The target was a DUF4440 domain-containing protein from Weeksellaceae: MGLLTTGHLAEGQTKKGINKQITQTMDLQTEKQAIEKVLMTYEDALNTSDVNKVLQVYGEDGMFMPTTLPTATGTEELKESYTSIFKMIQLTVKFTIEEIIVSGDVAFVRTSSKGTVLIHANGETGSEANREFFLLQKKNGEWKITRYMFNKSSK

The starting design was a 64-residue minibinder: MISKQEFFKAIVEAFEDAEDSDALVEFVHFLPGFSEEEKEKVRSLAKTEGGKEKAIEYLRSLIQ

Predicted complex (target, then binder):
């Protein structure tokens, strides 16, 4: 029967198209999960004052652009910046991922954070709420932070 | 691809509230969707007085 034969061929092409869509969706979900893991590793590094773990999630050309400190570019400046920060404060923060956009081997992530900052010098604790923007690059199969900045959630 | 326009829009919106034009320049310069001419235009604008706002206006003209 011509309709059944044509339907089988169309069904076969439809199955191929559906499998392609499912594969592409799983690939994007896999990339987003890998990116999320990087950000959660960064969160843990902040909460444990672990400079080496911070450096592991940054690319070698990474830039950290905090509002009140000079931009730190590359591994040595990043090490110095985060070492100095962790000497001054203890962070206790939780990131919420608001948006992940993946385009090839580059990704943009927007987060918000809430938490506390303990100032080592005087033992005072303050509340902090920020928004954060990350650019990540996938290199050699691994996502790394290449640009990071943050600012206060409100003015 | 849908993410190209959303990607540019997300960058513009993120930096509309930011006061750091150097951060904007670095984010834009890294992005694969901008031409070298467009990246240089953003960098050039950012160096002028009121440069962040000028760079954002330029970027907005590049998206729908």
């Amino acid at each position: 029967m011509g309709l059944l034969t044509t339907g089988h061929l169309a069904e076969g092409q439809t199955k191929k198209g559906i499998n392609k869509q499912i594969t592409q969706t799983m690939d994007l979900q896999t990339e987003k999960q890998a990116i999320e893991k990087v950000l959660m590793t960064y969160e843990d590094a902040l909460n444990t004052s672990d400079v080496n773990k911070v450096l592991q999630v940054y690319g070698e050309d990474g830039m950290f652009m905090p509002t009140t400190l000079p931009t730190a570019t590359g591994t040595e400046e990043l090490k110095e910046s985060y070492t100095s920060i962790f000497k001054m404060i203890q962070l206790t923060v939780k990131f919420t991922i608001e948006e992940i956009i993946v385009s090839g081997d580059v990704a943009f992530v927007r987060t918000s954070s809430k938490g506390t900052v303990l100032i080592h010098a005087n033992g005072e604790t303050g509340s902090e709420a920020n928004r954060e923007f990350f650019l990540l690059q996938k290199k050699n199969g691994e996502w790394k932070i290449t640009r990071y900045m943050f600012n206060k959630s409100s003015k | 691809m849908i993410s190209k326009q959303e990607f540019f829009k997300a960058i513009v919106e993120a930096f509309e509230d930011a006061e750091d034009s150097d951060a904007l320049v670095e984010f834009v310069h890294f992005l694969p969707g901008f031409s070298e001419e467009e990246k240089e235009k953003v960098r050039s604008l950012a160096k002028t007085e009121g440069g962040k706002e000028k760079a954002i206006e330029y970027l907005r003209s590049l998206i729908q």

The site was a largely hydrophobic face of the target's strands, formed by I101, V106, F108, F133, L135 and M149, with loop residues M63 and M65 and the charged R147 alongside. The binder covered it with its first two helices and the loop after the second. All structures and outcomes here were computed rather than measured, so read every effect on binding as a prediction.

A14W, in the binder's first helix, was expected to hurt relative to the starting design, which remained the parent. Alanine had rested against target F133, whereas the tryptophan variant could not be placed reliably. The indole ring probably needed more room than this close approach allowed.

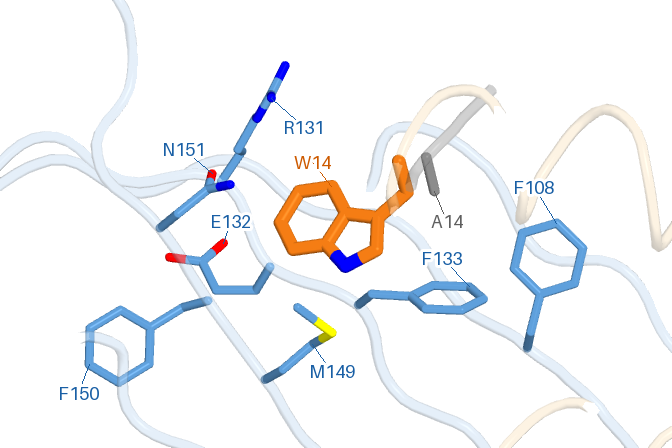
A14W, with the old side chain in gray, the new one in orange and target residues including F108, F133 and M149 in blue. Dashes in these pictures mark polar contacts in a single prediction; the text follows the consensus of the predictions, so the two can differ.

A18S, in the loop after the first helix, was expected to help and was carried forward. Serine, like alanine, only grazed target M149 and N151. Elsewhere, binder I2 met target I101 and S103, while binder F30 traded target V106 and L135 for R147. A small polar residue may suit this loop, though its own contacts did not explain the gain.

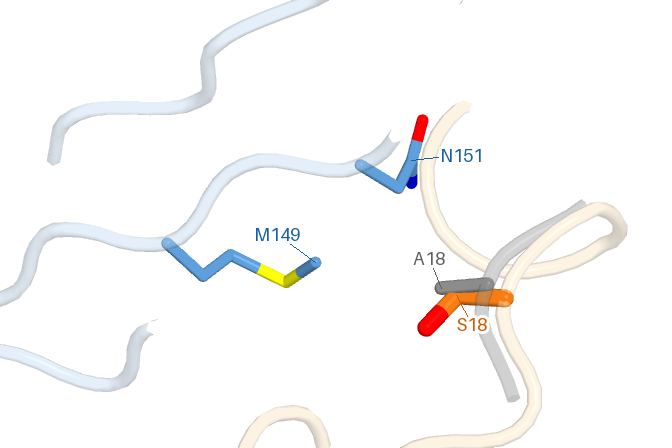
A18S beside target M149 and N151.

P32L was expected to hurt badly. Proline, in the loop after the second helix, had lain against target V106, and with leucine no dependable binding arrangement emerged. Proline restricts the backbone, so its removal may have loosened the loop.

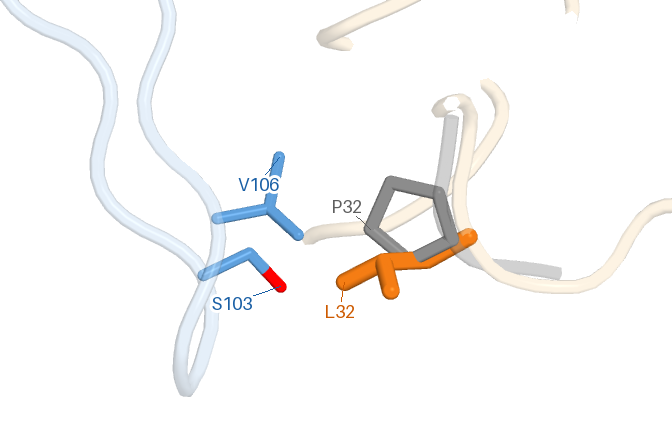
P32L with target S103 and V106.

The first-helix replacement I11W was also expected to hurt severely. I11 had touched target F108 in the starting design but held no consistent target contact in the parent. The variant's placement was uncertain, perhaps because tryptophan crowded the packing between the helices or against the target.

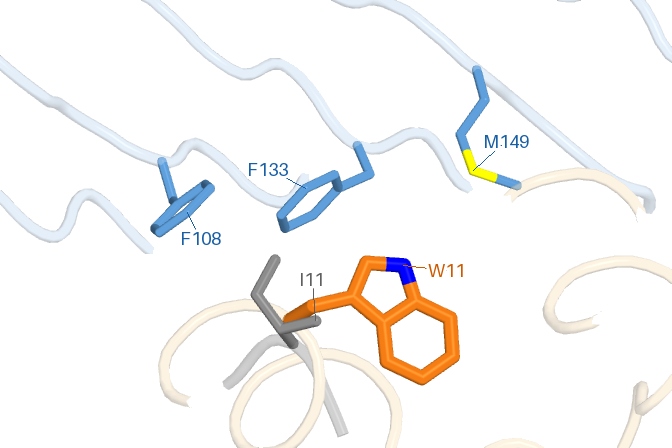
I11W near target F108, F133 and M149.

G33Q, in the loop after the second helix, was expected to help, and this variant became the parent. Glycine had made no lasting contact, and glutamine only brushed target S103. Binder S3 gained a hydrogen bond to that serine and binder E6 met target I101, while binder I2 lost its contacts with both. The benefit may have come indirectly, through the seating of the first helix.

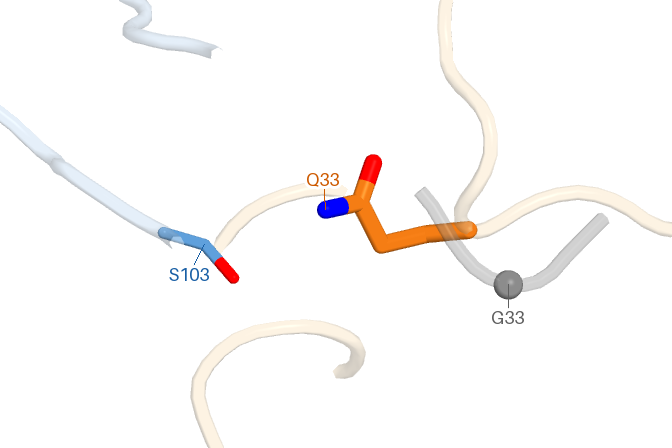
G33Q next to target S103.

In the second helix, F27M was expected to hurt greatly. The phenylalanine had sat at the heart of the interface, among target M65, F133, L135, R147 and M149. Methionine left the complex poorly defined, suggesting that a flexible hydrophobic chain could not stand in for the broad, rigid ring.

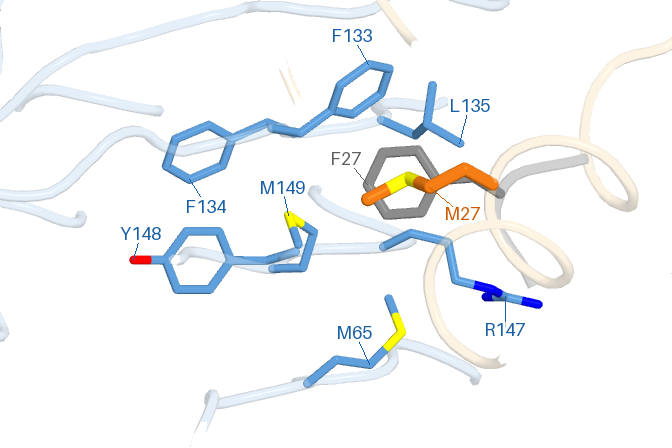
F27M among target M65, F133, L135, R147 and M149.

A23I, a turn earlier on that helix, was expected to hurt considerably. Alanine had fitted against target M65 and M149, but the isoleucine variant found no convincing fit. Its branched bulk probably held the helix away from the methionines.

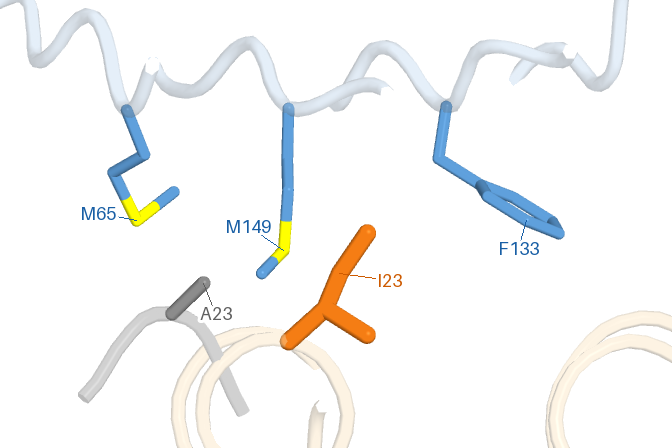
A23I with target M65, F133 and M149.

The first-helix replacement F8A was expected to help and was kept. Neither phenylalanine nor alanine engaged the target consistently, so the contacts offered no explanation. An effect within the binder itself was possible.

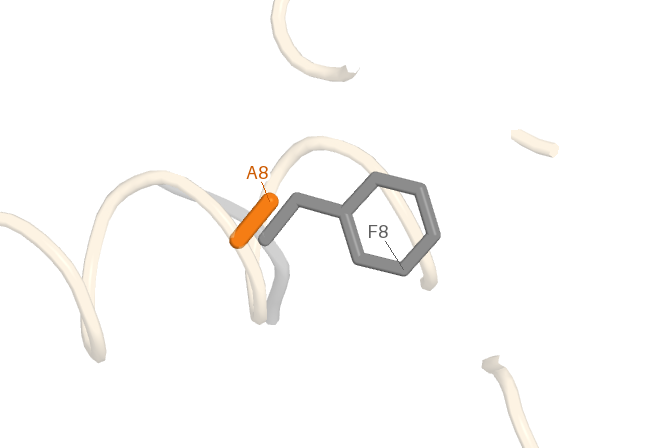
F8A, with no target residue close enough to be drawn.

A14V was expected to hurt by a wide margin. Valine still touched target F133, but the parent's backbone hydrogen bond from A14 to target N151 disappeared, as did the contact of binder A23 with target M65. Together with the tryptophan result, this suggested that position 14 had little room for more than a methyl group.

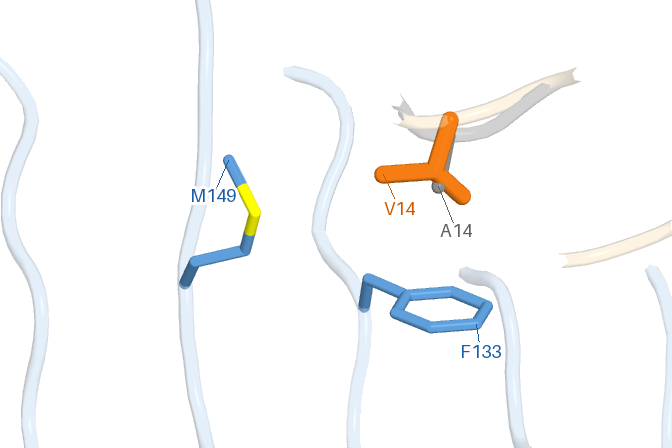
A14V beside target F133 and M149.

With A23L, the change was again expected to hurt substantially. The parent's alanine lay against target M65, while the leucine variant had no trustworthy position on the target. Leucine suits helices better than isoleucine does, so size was the likelier problem for both.

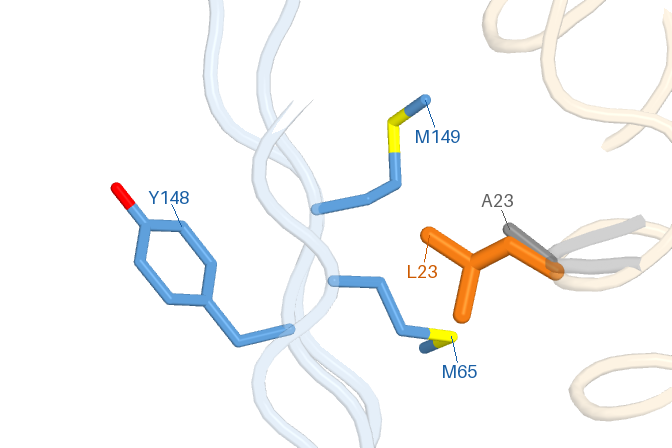
A23L laid onto the parent's pose, with target M65, Y148 and M149.

The paired replacements H29A/F30V, late in the second helix, were expected to help, and both passed into the parent. Position 29 had no regular target contact before or after. F30 had reached target V106, L135, Q137, T146 and R147, of which valine kept only T146 and R147. Meanwhile binder E26 gained a backbone hydrogen bond to target R147, and binder F7 and F27 reached target A107 and Y148, respectively, although binder D17 lost its salt bridge to target R131. A smaller residue at 30 may have let the helices settle closer, but neither replacement was tested alone.

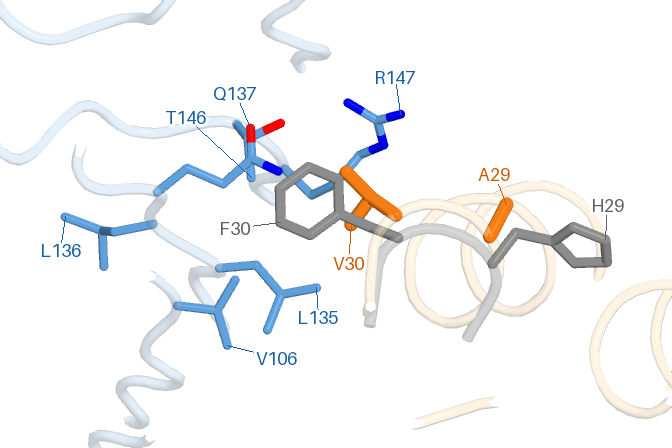
H29A/F30V with target V106, L135, Q137, T146 and R147.

P32M was expected to hurt markedly. Methionine preserved the contact with target V106, yet neighboring binder L31 lost its own hold on that residue, and binder V30 left target T146. As with leucine at this position, the likely cost was the loop shape that proline supported.

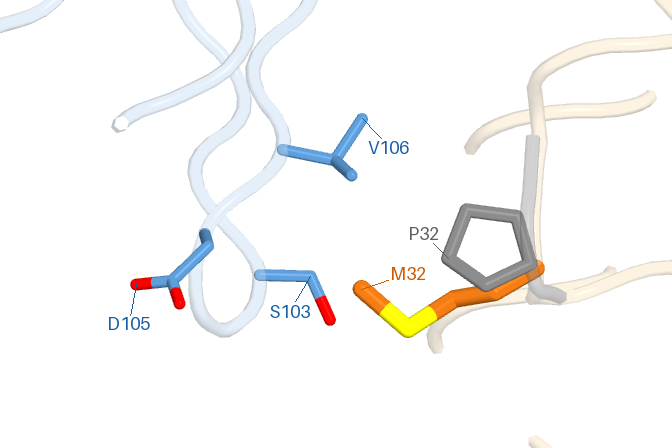
P32M near target S103, D105 and V106.

Enlarging the second-helix valine through V30L was expected to hurt. Leucine retained target T146 and R147 and added L135, and the salt bridge from binder D17 to target R131 returned. However, binder E6, F7 and F27 lost target I101, A107 and Y148, respectively. Extra local packing apparently came at the expense of the wider fit.

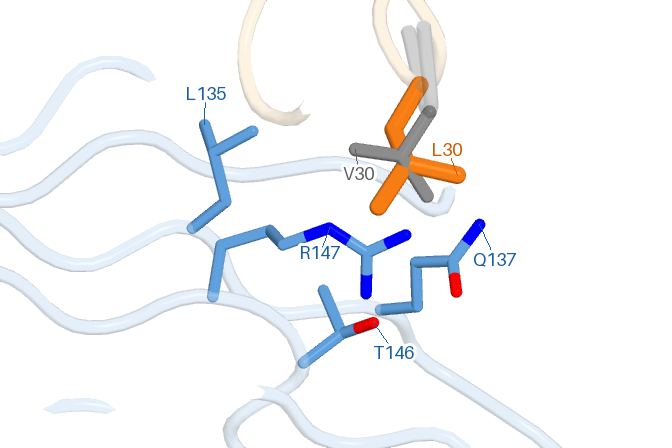
V30L with target L135, Q137, T146 and R147.

F15L, in the first helix, was expected to hurt sharply. Phenylalanine had leaned on target M149, and leucine touched F133 as well. Farther along the helix, binder S3 lost its hydrogen bond to target S103 and binder E6 left target I101, with binder I2 taking their place. The ring may have been needed to position the helix as a whole.

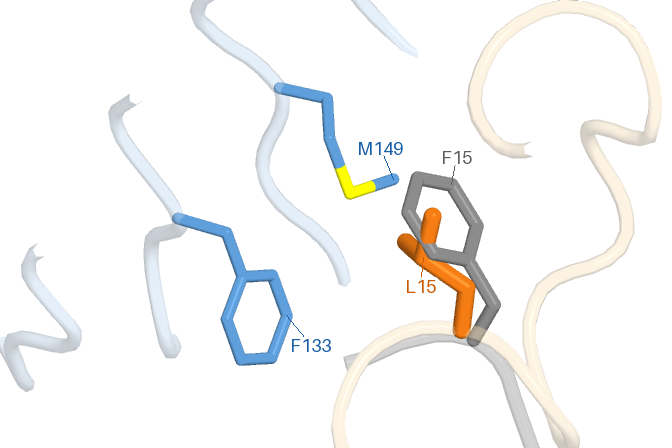
F15L beside target F133 and M149.

The loop replacement P32F was expected to hurt. Phenylalanine gave up proline's contact with target V106 and found no stable substitute. The first helix's contacts also shifted: binder I11 replaced A10 against target F108, and binder S3 lost its hydrogen bond to target S103. Once more, hydrophobic bulk seemed unable to do proline's job.

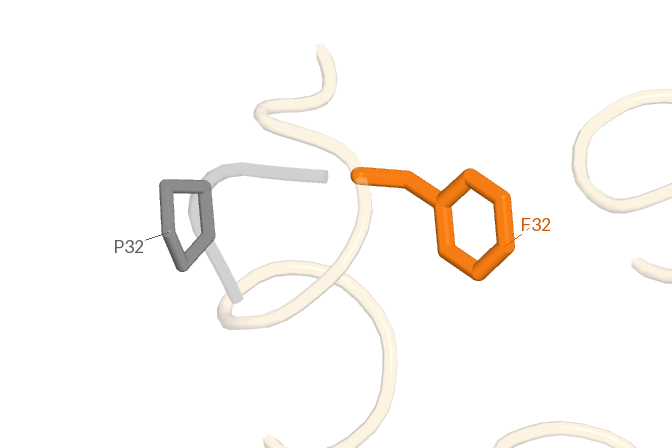
P32F, with the old binder laid onto the new pose and no target residue near enough to be drawn.

D20N/V30E was expected to make little difference, and the parent was retained. In the loop before the second helix, D20 had only skimmed target M65, whereas asparagine hydrogen-bonded to that residue's backbone and to target T67. Glutamate at 30 exchanged valine's contact with target T146 for L135, hydrogen-bonded to Q137 and formed a salt bridge with R147, but approached the like-charged target D61. Binder S3 and E26 lost their hydrogen bonds to target S103 and R147. Gains and losses may have canceled, and the two replacements' effects could not be separated.

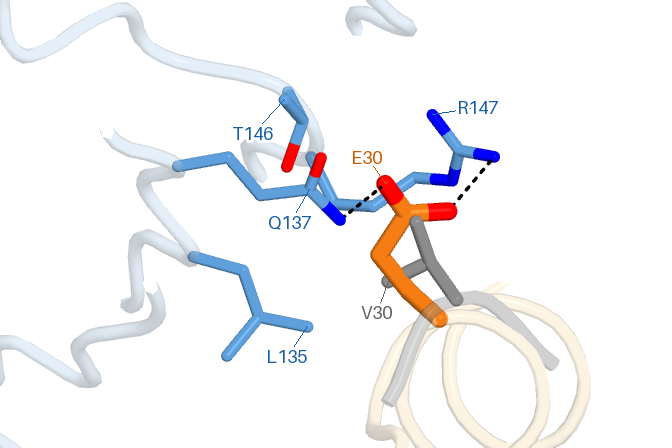
V30E with target L135, Q137, T146 and R147.

At the binder's N terminus, M1H was expected neither to help nor to hurt appreciably, and it was not kept. Neither side chain held a persistent target contact, consistent with a position outside the interface.

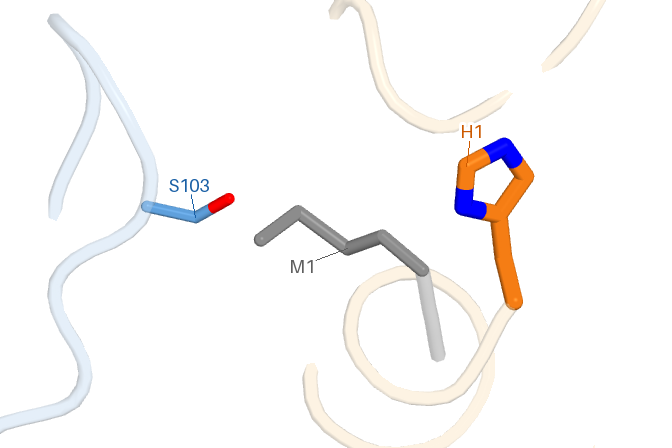
M1H with target S103.

L31F was expected to hurt heavily. Leucine, just past the second helix, had spanned target V106 and L135, and the phenylalanine variant could not be positioned with confidence. A flat, larger ring probably fitted poorly between these aliphatic side chains.

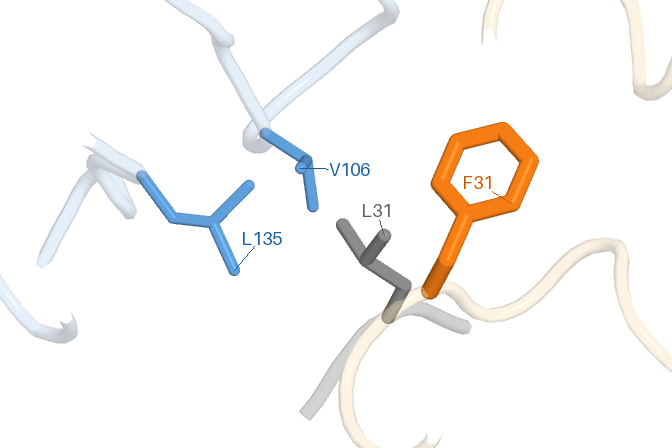
L31F near target V106 and L135.

The best design overall carried F8A/A18S/H29A/F30V/G33Q. It was predicted to bind far better than the start, with a confidently modeled interface.

Its sequence was: MISKQEFAKAIVEAFEDSEDSDALVEFVAVLPQFSEEEKEKVRSLAKTEGGKEKAIEYLRSLIQ

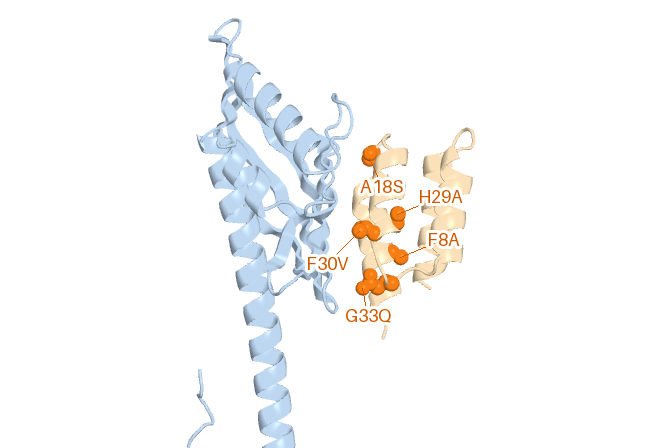
The whole final complex, with the target in pale blue, the binder in pale orange and the side chains that differ from the start as orange spheres.

For this target, the predictions favored a binder anchored by F27 among target M65, F133, L135, R147, Y148 and M149, supported by F15 on target M149 and by L31 and P32 around target V106. Binder F7 covered the target patch around I101, V106 and F108, binder E26 paired with target R147, and binder S3 hydrogen-bonded to target S103, although these binder positions were never varied. Alanine was preferred at binder positions 14 and 23, where the helices met target F133 and M65. Around the edge, the favored residues were a compact valine at 30 together with alanine at 29, and polar serine and glutamine at 18 and 33; alanine also did better than phenylalanine at 8, without a steady target contact. The predictions argued against adding bulk at 11, 14, 23 or 31, giving up the rings at 15 or 27, or exchanging P32 for a large hydrophobic residue.